Interviewer: The target is a SixA phosphatase family protein from Ferrimicrobium.

Target sequence: MAIIVLRHAKARASAGSGGDLDRVLDPVGIQQAKTVAQVIGHLAIDTSRLRVLVSPALRCQNTVAPLVSRFSVEPLVDKRLLEYASDSELLELVSLARSASGTWVICGHGPSLLRLVRLLVREQGAMVADRELSLGVAAFLYLEFWAVSGRPLSLLARYAPPRYQGTVLIG

Starting minibinder: MRPTRSGRRRLRSLLQAASGPLRPLSPDDMTGTLEFVFKNERGQEALRAEIRLDDEARPIGVRALVDGRVITIAELRRIAQ

Computed backbone of the complex, before any changes:
């Protein structure tokens, strides 16, 4: 069982006359979404066993659109991936993932996705430090675990998108 | 200790997507990266591989460490087999 925890790509600051859930990707985010699909393509995922779960927010649905097209899978819209999902809702997703097989791509919002990952780490007994759990816009964490063998959760890979021109690095 | 079969498969597939020679990473690079980490039974990093990607997500550079020591790209490819 593998889970790709994907934070939505860069979005416009406002939906104009719409609500927050209607915010769409900006031009940078559109490119980030295309690039994410290509990066995931390099991981040799068995697409016959791939599921894509996505927050109802348009910025999340737009983030997975290139991916679902590339792999010919239908996304499942899931309200438990909304930004303010409760711990109870996230624990339901954790429970479903522990009994699943193949690969899930889960696309949502940074804070709630990190809460989901921390719950997975706690339930699976992972060798992952909290400082290793960071998730920027259009970034993903690749997690593996073996429900049958009782193997602990592994953070196998992390993807970080390119930084923008003019960004100052501090450190 | 060796990376898992699944981990080796993912890393090998990524490295095979390169269209040309890979080069060493610069610490100040602003390009996208995909980083693999394999830990031993004590939770210590046994292999860390950071792969730099171009705008088409093709690998263009790599930095890899085994037990904290930098290794060659050829050695990384052998580990991923």
């Amino acid at each position: 069982m593998a889970i790709i925890v994907l934070r939505h790509a860069k979005a416009r600051a406002s939906a104009g006359s719409g609500g927050d859930l209607d915010r769409v990707l900006d031009p940078v985010g559109i490119q980030q979404a295309k690039t994410v699909a290509q990066v995931i393509g390099h991981l040799a995922i068995d697409t016959s066993r791939l599921r894509v779960l996505v927050s109802p927010a348009l910025r999340c649905q737009n983030t997975v659109a290139p991916l679902v097209s590339r792999f010919s899978v239908e996304p499942l819209v899931d309200k438990r991936l909304l930004e303010y999902a409760s711990d109870s809702e996230l624990l339901e997703l954790v429970s479903l993932a522990r009994s699943a097989s193949g690969t899930w791509v889960i696309c949502g919002h940074g804070p709630s996705l990190l809460r989901l990952v921390r719950l997975l780490v706690r339930e699976q007994g992972a060798m992952v430090a909290d400082r290793e759990l960071s998730l920027g816009v259009a970034a993903f964490l690749y997690l593996e675990f073996w429900a049958v063998s009782g193997r602990p959760l592994s953070l196998l890979a992390r993807y970080a998108p390119p930084r923008y021109q003019g960004t100052v690095l501090i450190g | 200790m060796r990376p898992t079969r699944s981990g080796r498969r993912r890393l090998r597939s990524l490295l095979q997507a390169a269209s040309g020679p890979l080069r060493p990473l610069s610490p100040d690079d602003m390009t996208g990266t995909l980083e693999f980490v394999f830990k031993n039974e004590r939770g210590q990093e046994a292999l860390r591989a950071e792969i730099r990607l171009d705008d088409e997500a093709r690998p263009i550079g790599v930095r890899a460490l085994v037990d904290g020591r930098v290794i060659t790209i050829a050695e990384l490819r052998r580990i991923a087999q």

All structures and binding changes here are computed predictions, not measurements.

Where does the binder variant L14Y stand relative to the running best, our starting design?

Designer: Level in predicted binding. In the binder's first helix, L14 rests against the target's H42 and shares a backbone hydrogen bond with it. Tyrosine loses that bond but also reaches the target's V39 and L43, perhaps an even trade.

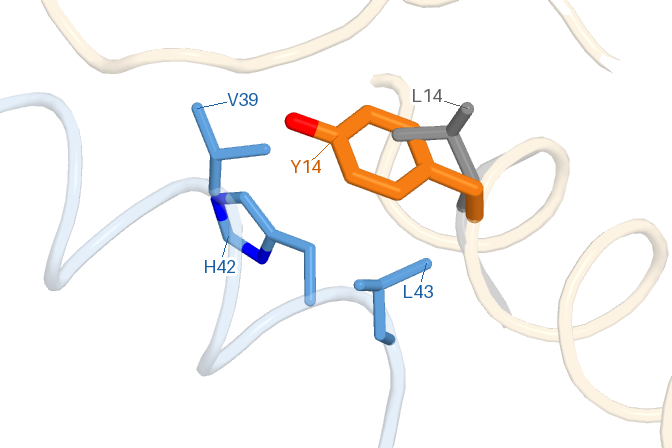
L14Y beside target V39, H42 and L43, with the old side chain gray, the new one orange and target residues blue. Each close-up shows one of several predicted models, with close polar atoms joined by dashes; the discussion ignores those that don't recur across predictions.

Interviewer: Is binding impaired by N40L?

Designer: Yes, in the prediction. N40, on the binder's first strand, only grazes the target's M127, and leucine finds no lasting partner. The binder repositions, and its S6 and R10 lose hydrogen bonds, so the cost may be indirect.

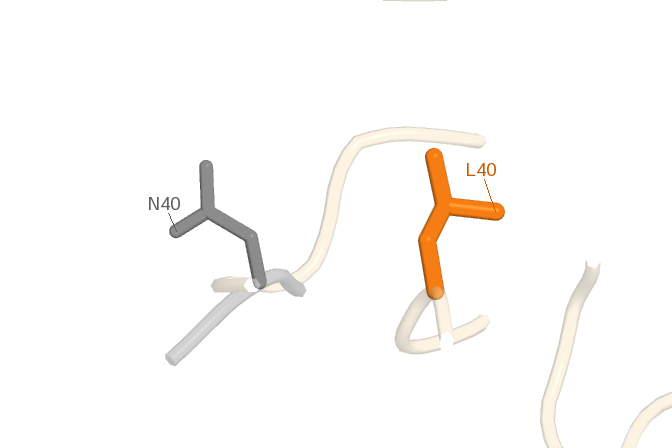
N40L, with the old binder overlaid on the new pose and no target residue close enough to draw.

Interviewer: Would S6Y make the binder hold more firmly?

Designer: No, the modelled hold is about as firm as before. This first-helix position trades a hydrogen bond to the target's E144 for one to the backbone of its A44.

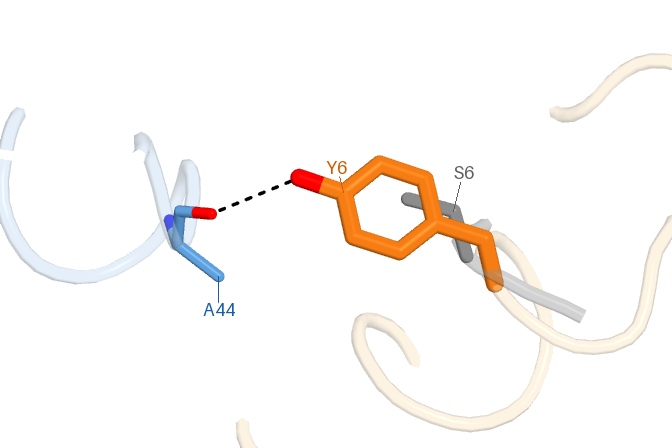
S6Y near target A44, with the old binder overlaid on the new pose.

Interviewer: Would S6N compromise the hold?

Designer: Unlikely; it is predicted to stay the same. Asparagine gives up the bond to the target's E144 without a stable replacement, which suggests that bond is dispensable.

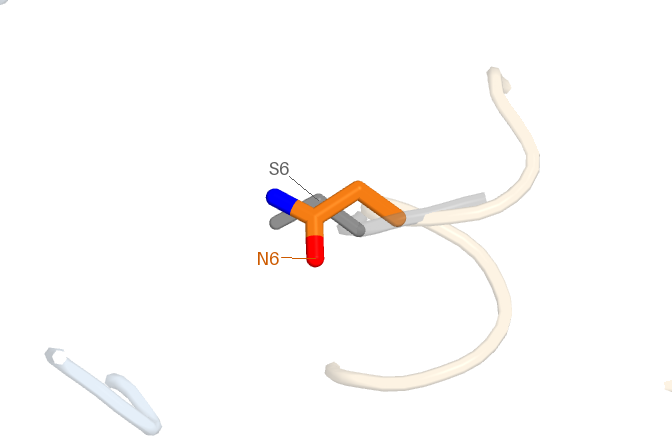
S6N, with the old binder overlaid on the new pose and no target residue close enough to draw.

Interviewer: What is the expected effect of L14N?

Designer: It is expected to diminish binding. Asparagine hydrogen-bonds to the target's H42, but the binder's S6, R10 and S13 each lose a hydrogen bond. Since leucine and tyrosine both serve, this spot may prefer a more hydrophobic side chain.

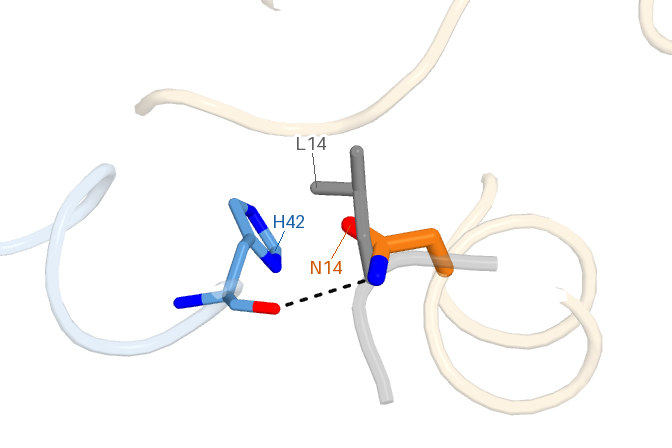
L14N beside target H42.

Interviewer: What happens when the binder carries K39Y?

Designer: Predicted binding improves. K39, on the first strand, forms a salt bridge with the target's E132 and a hydrogen bond to its M127 backbone. Tyrosine instead lies against the target's L153 and S154, with its backbone bonding to S154 and W146. Added strand pairing and nonpolar contact plausibly outweigh the lost salt bridge. This variant becomes the running best.

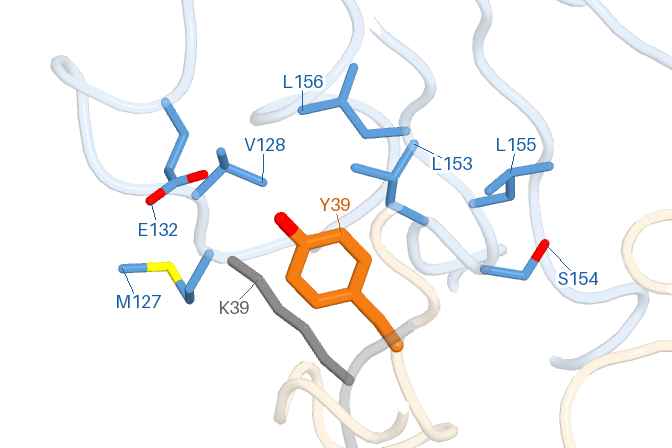
K39Y among target M127, E132, L153, S154 and L156.

Interviewer: Where does adding S13L leave us?

Designer: Behind the running best, by prediction. The first-helix serine hydrogen-bonds to the backbone of the target's H42, whereas leucine merely brushes its A44. The binder's S6 and G7 also lose their bonds to the target's E144. A small polar group may seat this helix better.

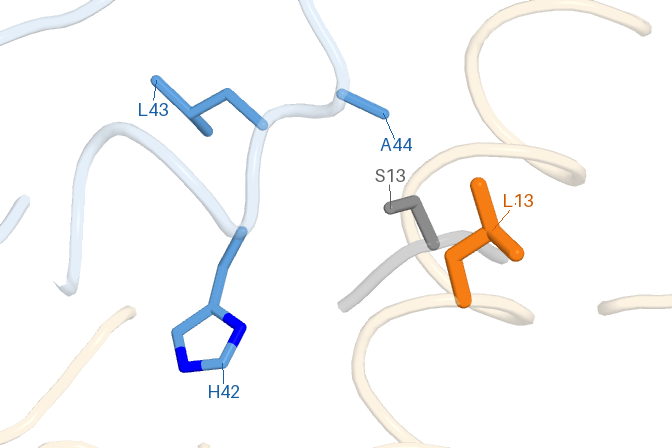
S13L near target H42, L43 and A44.

Interviewer: Does R2H impair binding?

Designer: No, computed binding is preserved. In the binder's opening loop, either side chain hardly reaches the target's W146, so little seems to be at stake.

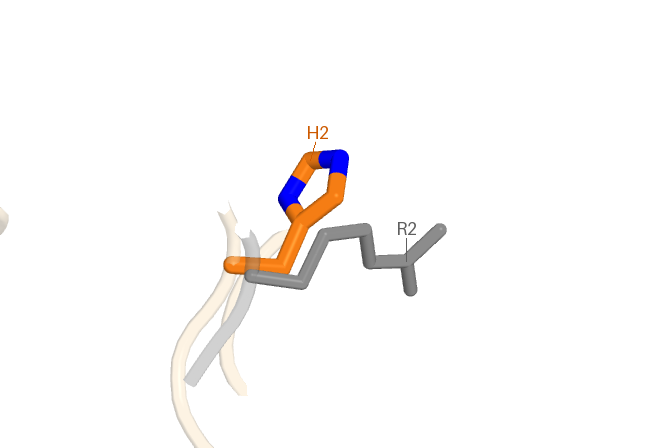
R2H, with no target residue close enough to draw.

Interviewer: Would L34F give a firmer hold?

Designer: No, about the same hold is expected. L34, on the first strand, contacts the target's F140, A157, R158 and Y159. Phenylalanine keeps those and adds V39 and L43, yet the wider contact brings no evident gain.

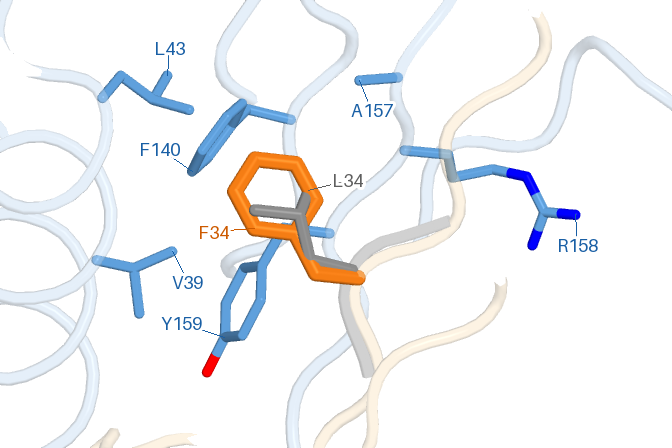
L34F among target V39, L43, F140, A157, R158 and Y159.

Interviewer: Is V37F likely to compromise the hold?

Designer: Yes, the predicted loss is large. Valine pairs its backbone with the target's L156. Phenylalanine keeps that pairing and presses against the target's L155, L156 and R158, but the binder moves, and its T4, S6 and G7 lose contacts with the target's W146 and E144. The ring may be too bulky for this strand position.

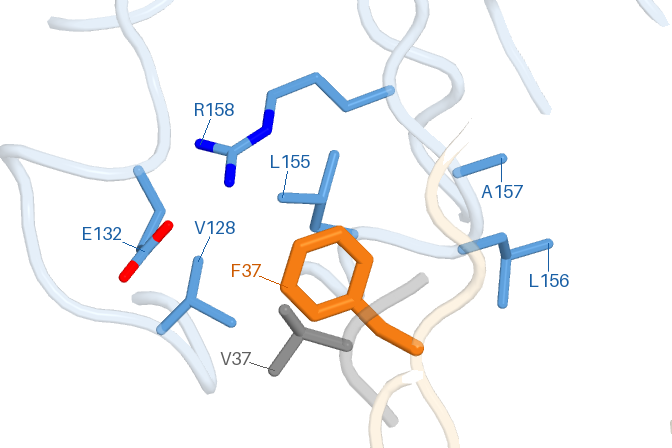
V37F near target E132, L155, L156 and R158.

Interviewer: What effect should we expect from L34D?

Designer: It is expected to enhance binding. Aspartate leaves leucine's contacts with the target's F140, A157 and R158, hydrogen-bonds to Y159 and touches P162. The binder's strand slides along by two residues, so its V37 now pairs with the target's R158 instead of L156. A charged side chain may disfavor the nonpolar site that leucine and phenylalanine occupy, encouraging this new alignment. K39Y+L34D is now the running best.

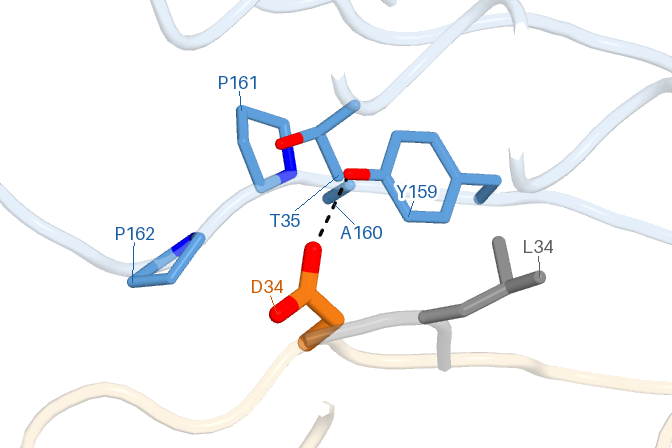
L34D near target T35, Y159, A160 and P162, with the old binder overlaid on the new pose.

Interviewer: What happens with V37T on top of that?

Designer: Modelled binding stays level. Threonine keeps valine's backbone pairing with the target's R158. Both are small, branched residues suited to strands, which may explain the tolerance.

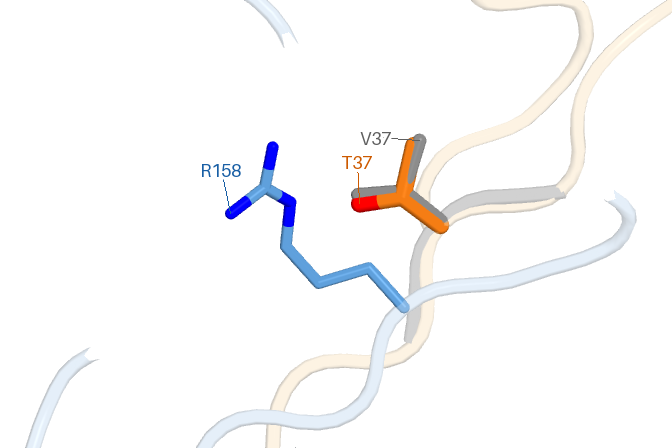
V37T beside target R158.

Interviewer: How does R10K compare with the running best?

Designer: They are predicted to be level. From the first helix, arginine hydrogen-bonds to the backbone of the target's L43 and A44 and leans on L43 and Y142. Lysine, also long and positive, keeps everything but the Y142 contact.

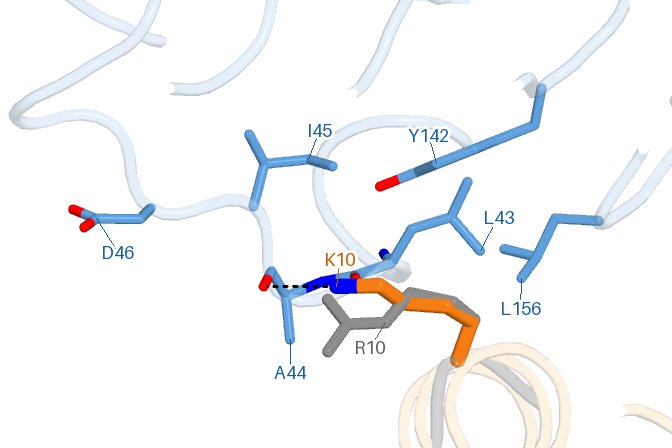
R10K near target L43, A44 and Y142.

Interviewer: Is binding impaired by R10I?

Designer: No, the prediction has it preserved. Isoleucine cannot make arginine's side-chain hydrogen bonds, but it nestles against the target's Y142 and L156. Nonpolar contact apparently compensates.

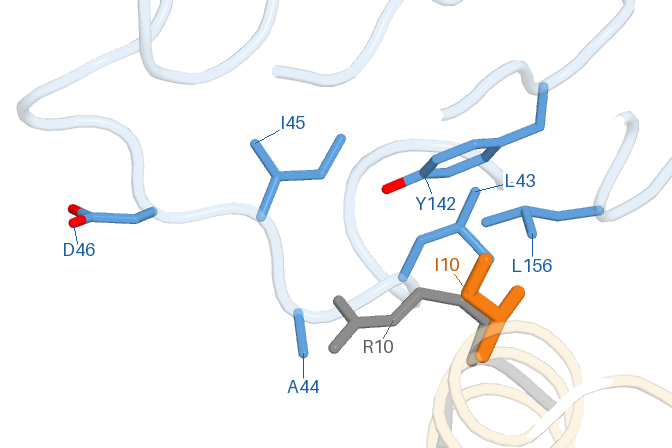
R10I near target L43, A44, Y142 and L156.

Interviewer: Would the binder hold more firmly with L14V?

Designer: No, about as firmly, by prediction. Valine keeps leucine's backbone bond with the target's H42 and also rests against that residue, consistent with a hydrophobic preference here.

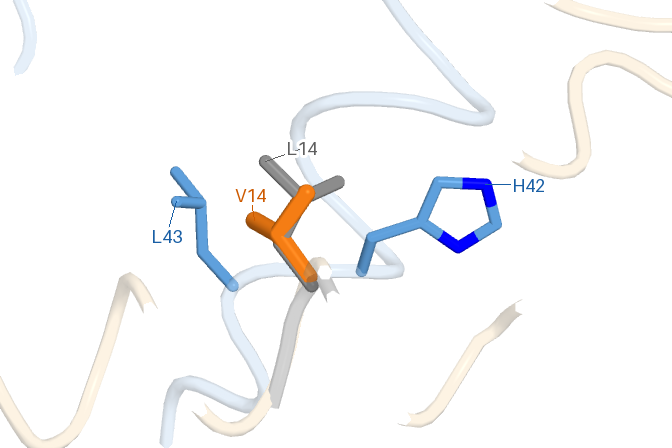
L14V beside target H42 and L43.

Interviewer: Which design is best overall?

Designer: K39Y+L34D, which is predicted to bind far better than the start, with a confidently modelled interface.

Final sequence: MRPTRSGRRRLRSLLQAASGPLRPLSPDDMTGTDEFVFYNERGQEALRAEIRLDDEARPIGVRALVDGRVITIAELRRIAQ

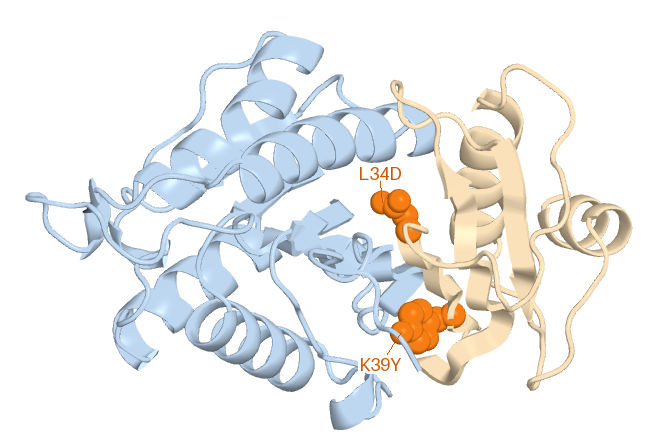
The final complex, with the target pale blue, the binder pale orange and the changed side chains as orange spheres.

Interviewer: What does this target want from a binder?

Designer: The predictions favor a strand paired along the target's L156 to A160, through the backbones of binder residues 35, 37 and 39. They favor aspartate at binder position 34, hydrogen-bonded to the target's Y159, and a small branched residue at 37. At 39 they favor tyrosine, which in the final alignment hydrogen-bonds to the target's E132 and lies against L155, L156 and A157.

Alongside, the binder's first helix meets the target's H42 to A44. Serine suits binder position 13, and leucine, valine or tyrosine suits 14, while 6 and 10 accept varied chemistry.

The predictions argue against leucine at 13 or 40, asparagine at 14 and especially phenylalanine at 37, though all of these were tried before the strand slid. Extra contact at one residue need not help when the rest of the binder loses its footing.